# Mutating an antibody against a TonB C-terminal domain

The target is a TonB C-terminal domain-containing protein from Comamonadaceae.

Target sequence: MEVTQGQTQYIREPRVTYPAMSKRLGEAGVVIVAVYFNNAGIPKRAEIFKSSGYDRLDQAARDAALSSQVTPFRQPGANEATVYLLKAPFNFTLTQ

Starting antibody Fv, numbered sequentially along each chain: VH: EVQLVQSGAEVKKPGASVKVSCKASGYNVLNYNMHWVRQAPGQGLEWMGRIQFFYGNTNYAQKFQGRVTMTRDTSISTAYMELSRLRSDDTAVYYCARFKAGYWGQGTLVTVSS VL: QSVLTQPPSVSEAPRQRVTISCSGSSSNIGSNYVHWYQQLPGKAPKLLIYYNDERPAGVSDRFSGSKSGTSASLAISGLQSEDEADYYCAAVDNSLLAHVFGGGTKLTVL

The two are predicted to dock like this:
């Protein structure tokens, strides 16, 4: 099931780290990560939905997404095996 | 340094609306949610809701559903909270905050009196 | 009425230790992290403790947090007059899908 942030709360926010080599090489952009949560809000898998064009930034975003946790999901017709997809954005900007 | 700078104090009549702004600087706003918390005189903190800067998704406390609207303008790193159909018990200081980093705005006093 | 319960006030002498309790339920403190805020008179709240027991940079190690079951505690050692403030616990509540605060505890240093 696909969800938006409006349907959840972060209980542990993603820890975003700008890779040092990316800063040095001037790499910047937006990564959108498809994060797959179980019904308890624990991330089990993360895939790049939209690449920044840079592997290092994409990996940093994936790691950030996996460091997060959200509130448990309660959806009609769902069971313990239901997987919840959140598309999480990560913006890497060199001016910061 | 991170700063959250809010708009100035407001005096409103019951039934009116108020829109408070919160301009952020010193961090990448697109990666974080902005929360709104209010505090009536002599009372505790009350969470109103939050907005995700990137997509604009919102989550409101049930008490404020139907009266609160949170928006943002990413081009000027500014979040807004609008509360409609004001009544006297909406008199409070309204704060914007980025919770886990511990950044809070200076607060905006909204006084609702007839 | 606040979702999280705190004593309305506590007091203790300078240089002593005080604890401030925060009681919740399985849908908030029992499942999720507790955070603590200090609010000096006339000021915005300041983050004191997050994720149960972590201190932000610049917060004295005189402040510590803990959590057990559905309850949490803030401990302040070596009390100083500048510690006089209101203290709030906070957590995410899974049932409300909301952030919830305690009612606040006024600390007086006698």
């Amino acid at each position: 099931m696909e969800v938006t942030q409006g349907q959840t709360q972060y209980i542990r926010e993603p820890r975003v780290t700008y890779p040092a080599m990316s800063k040095r090489l001037g790499e910047a952009g937006v990564v959108i990560v498809a994060v797959y949560f179980n019904n308890a809000g624990i991330p089990k898998r993360a895939e790049i939905f939209k690449s920044s064009g840079y592997d290092r930034l994409d990996q940093a975003a994936r790691d950030a997404a996996l460091s997060s946790q959200v509130t448990p999901f309660r959806q009609p017709g769902a069971n313990e095996a239901t997987v919840y997809l959140l598309k999480a954005p990560f913006n890497f900007t060199l001016t910061q | 340094e991170v700063q959250l700078v809010q708009s100035g104090a407001e005096v409103k009549k019951p039934g009116a609306s108020v829109k408070v702004s919160c301009k952020a600087s010193g961090y990448n706003v697109l990666n974080y949610n902005m929360h709104w918390v209010r505090q009536a005189p002599g009372q505790g903190l009350e969470w109103m809701g939050r907005i995700q800067f990137f997509y604009g998704n919102t989550n409101y406390a049930q008490k404020f559903q139907g009266r609160v609207t949170m928006t943002r303008d990413t081009s000027i790193s500014t979040a807004y909270m609008e509360l409609s159909r004001l009544r006297s018990d909406d008199t409070a200081v309204y704060y914007c905050a980025r919770f886990k980093a511990g950044y809070w705005g200076q607060g905006t006093l909204v006084t609702v009196s007839s | 009425q606040s979702v999280l319960t705190q004593p309305p006030s506590v007091s203790e002498a300078p240089r002593q230790r005080v604890t401030i309790s925060c009681s919740g339920s399985s849908s908030n403190i029992g499942s999720n992290y507790v955070h603590w805020y200090q609010q000096l008179p006339g000021k915005a709240p300041k983050l004191l403790i997050y994720y149960n027991d972590e201190r932000p940079a610049g917060v004295s190690d005189r402040f510590s947090g803990s959590k057990s079951g559905t309850s949490a505690s803030l401990a302040i050692s070596g009390l100083q007059s500048e510690d006089e403030a209101d203290y709030y616990c906070a957590a995410v509540d899974n049932s409300l899908l909301a952030h919830v605060f305690g009612g606040g505890t006024k600390l007086t240093v006698l």

All structures and binding changes described here are computational predictions, not experimental observations.

## Light Tyr51 and the heavy-chain loops

Each mutant is built from and compared with the incumbent, the best design so far. Light Asn32 touches target Ile11, while light Tyr51 lies against target Arg12 and hydrogen-bonds to the Glu13 backbone. What do light Asn32Tyr and Tyr51Phe do together?

Result: Predicted affinity decreases sharply, and the mutant cannot be placed reliably. Added bulk at 32 or the missing hydroxyl at 51 could be responsible.

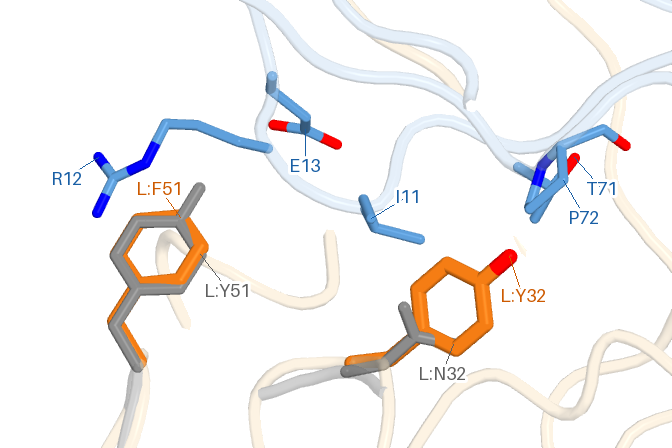
Light Asn32Tyr and Tyr51Phe overlaid on the incumbent's pose near target Ile11, Arg12 and Glu13, with old side chains gray, new ones orange and target residues blue. Throughout, dashed lines are the polar contacts of just the one model drawn; the text goes by what most predictions agree on, which may be fewer bonds.

Heavy Leu30 rests against target Asn91, and light Glu54 has no lasting contact. How does heavy Leu30Met with light Glu54Gln fare?

Result: The predicted loss is large, with no dependable binding geometry. Both mutations look mild, and the contacts do not explain the outcome.

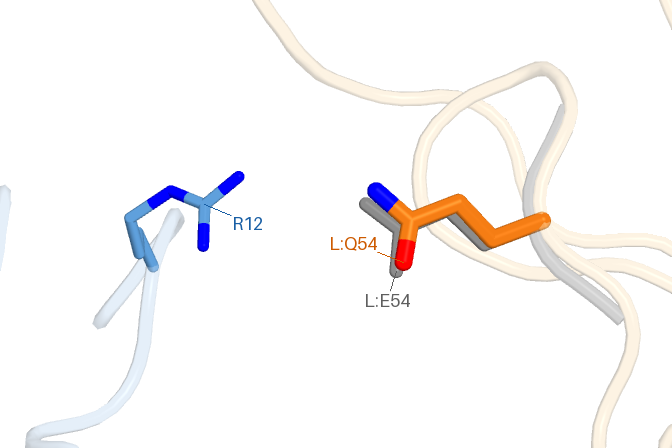
Light Glu54Gln overlaid on the incumbent's pose near target Arg12.

Heavy Arg50 hydrogen-bonds to target Gln9 and the backbone of Gln5 and Thr8, whereas heavy Tyr27 makes no consistent contact. What follows from heavy Tyr27Ser and Arg50His?

Result: Predicted affinity decreases greatly, leaving the pose uncertain. Histidine may be too short for arginine's bonds, though removing Tyr27 could also unsettle its loop.

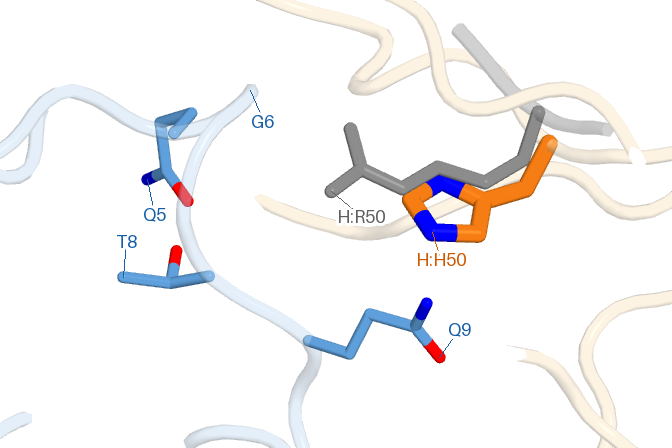
Heavy Arg50His with target Gln5, Gly6, Thr8 and Gln9.

What happens with light Tyr51Thr alone, which exchanges the ring beside target Arg12 and Glu13 for a small hydroxyl-bearing side chain?

Result: This one mutation brings a large predicted loss and no trustworthy pose. Threonine probably can neither cover Arg12 nor reach the Glu13 backbone. The starting design remains the incumbent.

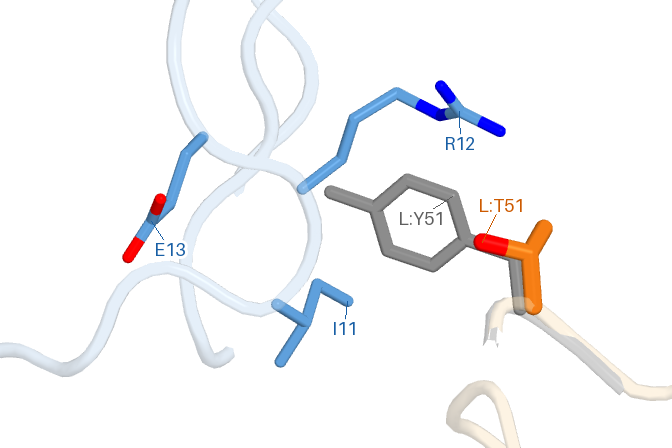
Light Tyr51Thr overlaid on the incumbent's pose beside target Ile11, Arg12 and Glu13.

## Around CDR-H2

Heavy Asn57 only grazes target Thr4, Gln5 and Gly6. What does heavy Asn57Glu change?

Result: Predicted affinity increases, and this mutant becomes the incumbent. Glu57 settles against target Thr4 and Gln5 and hydrogen-bonds to the Gln5 backbone, although heavy Asn33 loses its bond to Gln5. The longer side chain probably reaches this segment more easily.

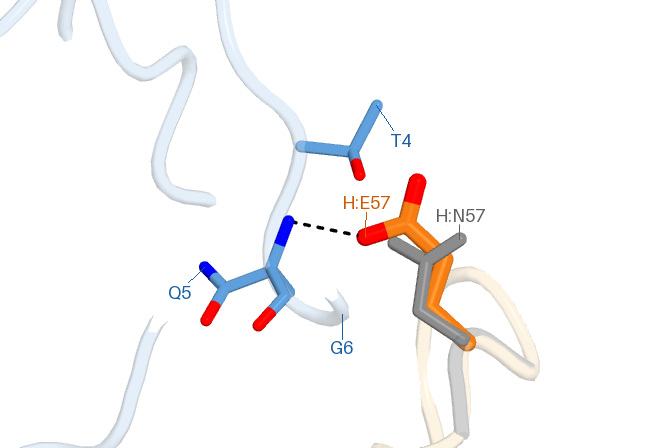
Heavy Asn57Glu with target Thr4, Gln5 and Gly6.

Heavy Glu57 now holds target Thr4 and Gln5, and light Asn94 contacts target Pro72. What comes of heavy Glu57Thr with light Asn94Met?

Result: A large predicted loss follows. Thr57 merely brushes target Gln5. Met94 spreads over target Thr71, Pro72 and Arg74, while light Leu97 loses Thr71. Shortening residue 57 is a plausible cause, but methionine may contribute.

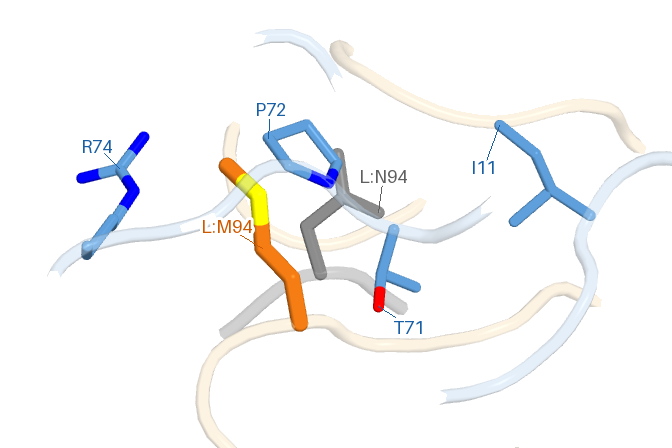
Light Asn94Met with target Ile11, Thr71, Pro72 and Arg74.

Heavy Leu30 meets target Asn91, and heavy Tyr55 covers target Pro89. What is the effect of heavy Leu30Gly and Tyr55Asp?

Result: Predicted affinity decreases steeply, and no convincing complex emerges. Both mutations probably strip nonpolar cover from the same target strand, so the incumbent stays.

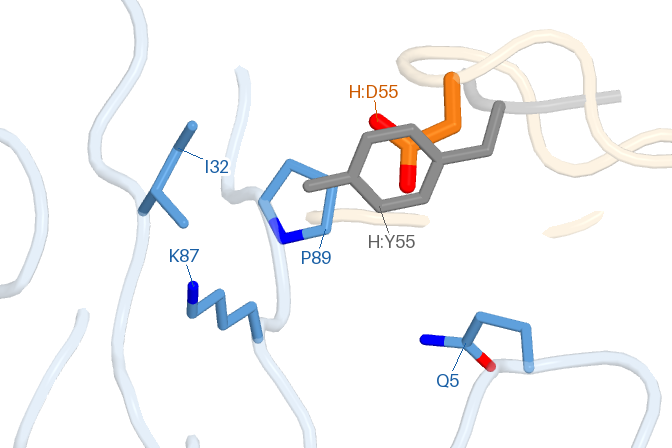
Heavy Tyr55Asp with target Gln5, Ile32, Lys87 and Pro89.

Heavy Gln52 leans on target Gln5. What if heavy Gln52Glu is combined with heavy Leu30Ile, next to target Asn91?

Result: The pair gives a predicted gain and is carried forward. Ile30 contacts target Pro89 as well as Asn91, and Glu52 stays against Gln5. Heavy Phe54 picks up target Ile32, while heavy Asn31 trades packing against Asn91 for Val16. Isoleucine's branching may fit the strand better, though neither mutation is tested alone.

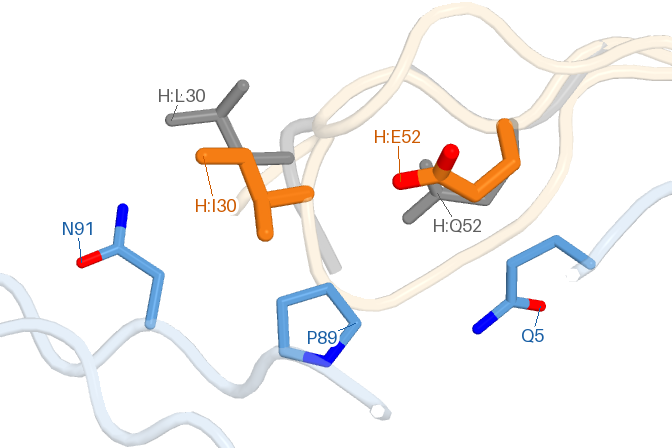
Heavy Leu30Ile and Gln52Glu with target Gln5, Pro89 and Asn91.

## The CDR1 loops and their neighbours

Light Asn32 still touches target Ile11, and light Tyr51 engages target Arg12 and Glu13. How do light Asn32Asp and Tyr51Phe perform?

Result: The predicted loss is severe, and the pose is unresolved. Both Phe51 mutants lack the hydroxyl that probably bonds to target Glu13, although a charge beside nonpolar Ile11 could also hurt.

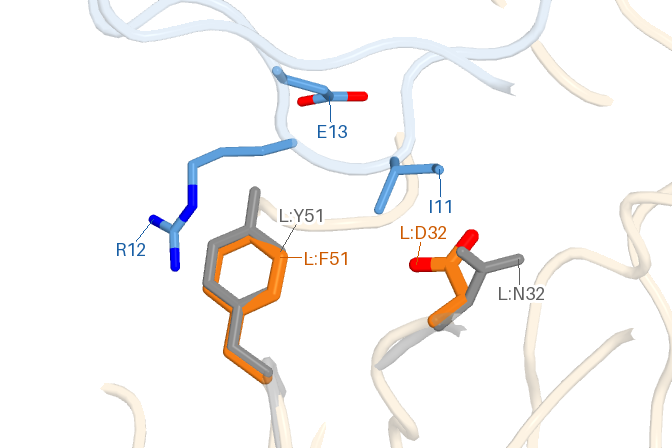
Light Asn32Asp and Tyr51Phe overlaid on the incumbent's pose near target Ile11, Arg12 and Glu13.

Heavy Asn33 makes only glancing contact with target Tyr10. What does heavy Asn33Asp do alongside light Asn32Thr, beside target Ile11?

Result: Predicted affinity increases, giving a new incumbent. Asp33 remains peripheral, and Thr32 keeps the Ile11 contact. Light Val92 also reaches Ile11, light His99 bonds to target Gln9, and heavy Asn31 packs against Asn91 again, while heavy Glu57 loses a bond to the Gly6 backbone. Threonine's methyl may suit Ile11, but the credit cannot be divided.

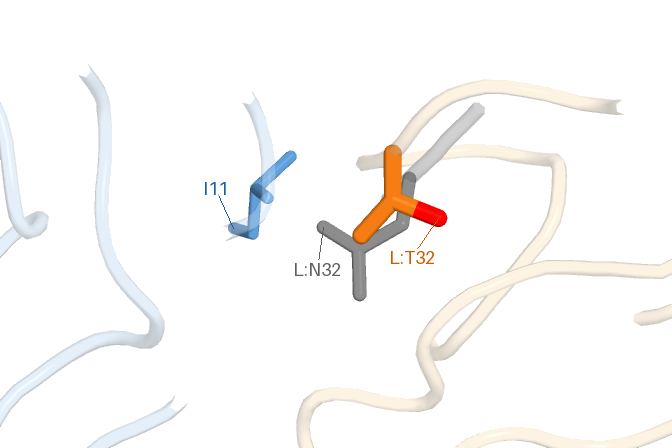
Light Asn32Thr with target Ile11.

Heavy Asn28 hydrogen-bonds to target Thr93 and to both the side chain and backbone of Asn91. Heavy Arg50 bonds to the target backbone at Gln5 and Thr8. What do heavy Asn28Asp and Arg50Tyr bring?

Result: Predicted affinity decreases markedly. Tyr50 keeps both backbone bonds and adds contact with target Gln9, while Asp28 loses the Asn91 backbone bond. Aspartate's lack of a side-chain donor may matter, as may the charge lost at 50.

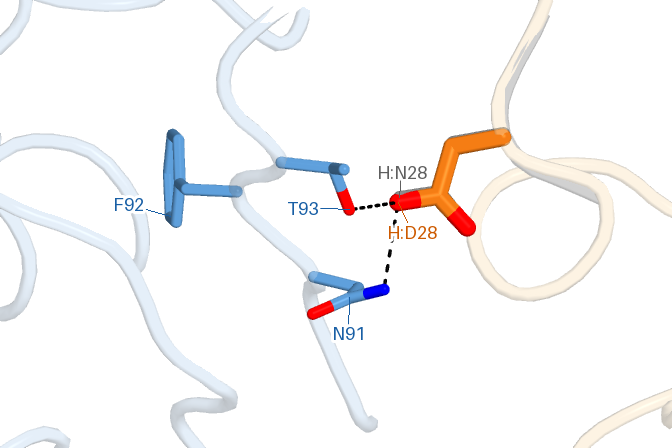
Heavy Asn28Asp with target Asn91, Phe92 and Thr93.

Heavy Glu52 sits against target Gln5, and light Ser95 skims target Arg74. Where do heavy Glu52Thr and light Ser95Tyr lead?

Result: They lead to a predicted loss, and the incumbent stands. Thr52 bonds to target Gln5, the Tyr95 backbone bonds to Arg74, and heavy Arg98 forms a salt bridge with Glu13. Packing lost between heavy Asn31 and target Asn91, and between light Val92 and target Ile11, may outweigh these additions.

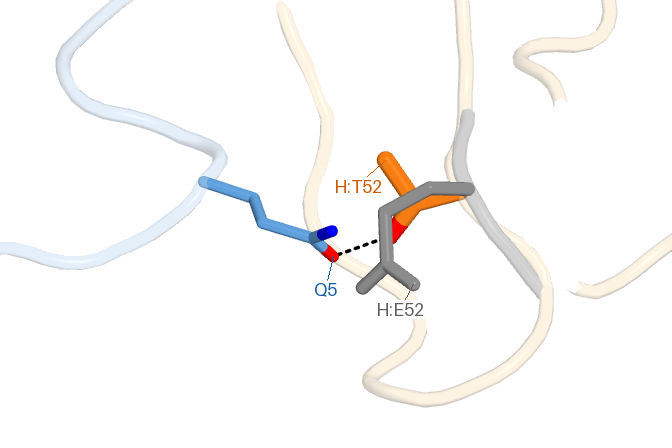
Heavy Glu52Thr with target Gln5.

## Aromatic contacts and the CDR3 loops

Heavy Tyr32 lies at the fringe of target Glu13 and Val16, and light Tyr51 holds target Arg12 and Glu13. What happens with heavy Tyr32Leu and light Tyr51Ser?

Result: There is a large predicted loss. Neither new residue keeps a stable contact, and heavy Asn28 loses bonds to target Asn91 and Thr93. As with threonine, a hydroxyl at light 51 seems insufficient without the ring.

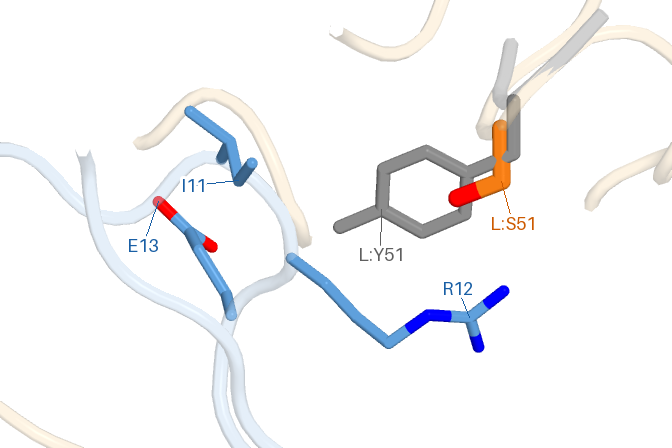
Light Tyr51Ser with target Ile11, Arg12 and Glu13.

Heavy Phe54 spans target Ile32 and Pro89. Heavy Lys100 touches target Glu13 but lies near the similarly charged Arg15. How do heavy Phe54Val and Lys100Arg compare?

Result: Predicted affinity decreases substantially. Arg100 still meets target Glu13, but Val54 retains only Pro89. Heavy Ile30 and Tyr55 both lose Pro89, and Tyr55 loses its bond to the target Lys87 backbone. The phenyl ring probably supports this whole cluster, though its replacement is not tested alone.

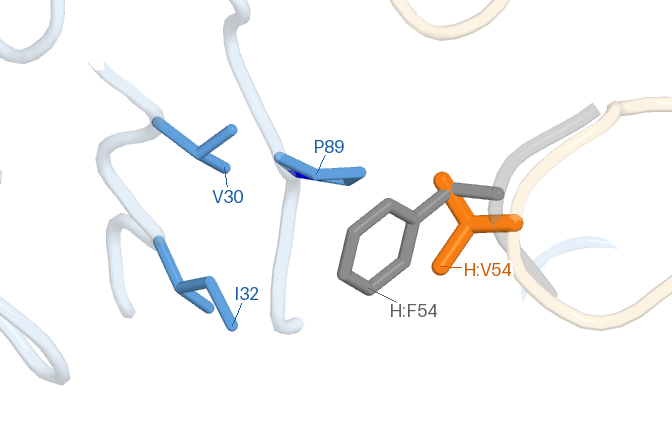
Heavy Phe54Val with target Val30, Ile32 and Pro89.

Heavy Ile30 contacts target Pro89 and Asn91. Light Asn94 touches target Pro72 and bonds to Arg74 through its own backbone. What about heavy Ile30Leu with light Asn94Ser?

Result: The mutant shows a predicted loss and is set aside. Leu30 keeps only target Asn91, Ser94 shifts to Thr71, and heavy Phe54 moves from target Ile32 to Val30. This fits a preference for isoleucine at 30, but serine may share the blame.

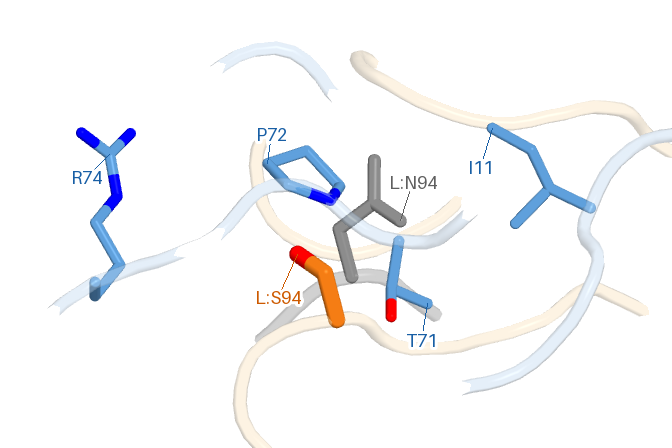
Light Asn94Ser with target Ile11, Thr71, Pro72 and Arg74.

## What the target wants

The best design carries heavy Leu30Ile, Asn33Asp, Gln52Glu and Asn57Glu, plus light Asn32Thr. It shows a large predicted gain over the start, with a confidently modelled interface.

Final sequence: VH: EVQLVQSGAEVKKPGASVKVSCKASGYNVINYDMHWVRQAPGQGLEWMGRIEFFYGETNYAQKFQGRVTMTRDTSISTAYMELSRLRSDDTAVYYCARFKAGYWGQGTLVTVSS VL: QSVLTQPPSVSEAPRQRVTISCSGSSSNIGSTYVHWYQQLPGKAPKLLIYYNDERPAGVSDRFSGSKSGTSASLAISGLQSEDEADYYCAAVDNSLLAHVFGGGTKLTVL

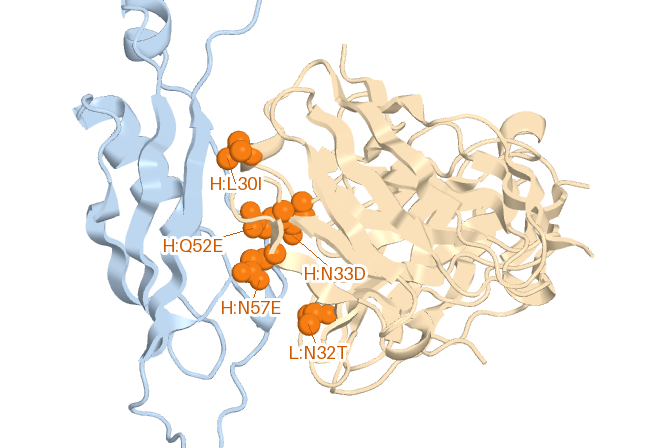
The final complex, with the target pale blue, the antibody pale orange and side chains that differ from the start as orange spheres.

Along target Gln5 to Gln9, the predictions favor long polar side chains: heavy Arg50, Glu52 and Glu57, with light Leu97 and His99 also engaging Gln9. Around target Ile32 and Pro89, they favor nonpolar cover from heavy Ile30, Phe54 and Tyr55, while heavy Asn28 and Asn31 offer amides to target Asn91.

At target Ile11, compact light Thr32 and Val92 are preferred. Target Arg12 and Glu13 appear to need both the ring and hydroxyl of light Tyr51, with light Tyr33 alongside. Light Asn94 suits target Pro72 and Arg74.

The predictions argue against replacing light Tyr51, shrinking the heavy-chain aromatics, shortening heavy Glu57 or assuming that extra hydrogen bonds compensate for lost packing. Only the benefit of heavy Glu57 and the cost of light Thr51 rest on single mutations, so the other preferences are less certain.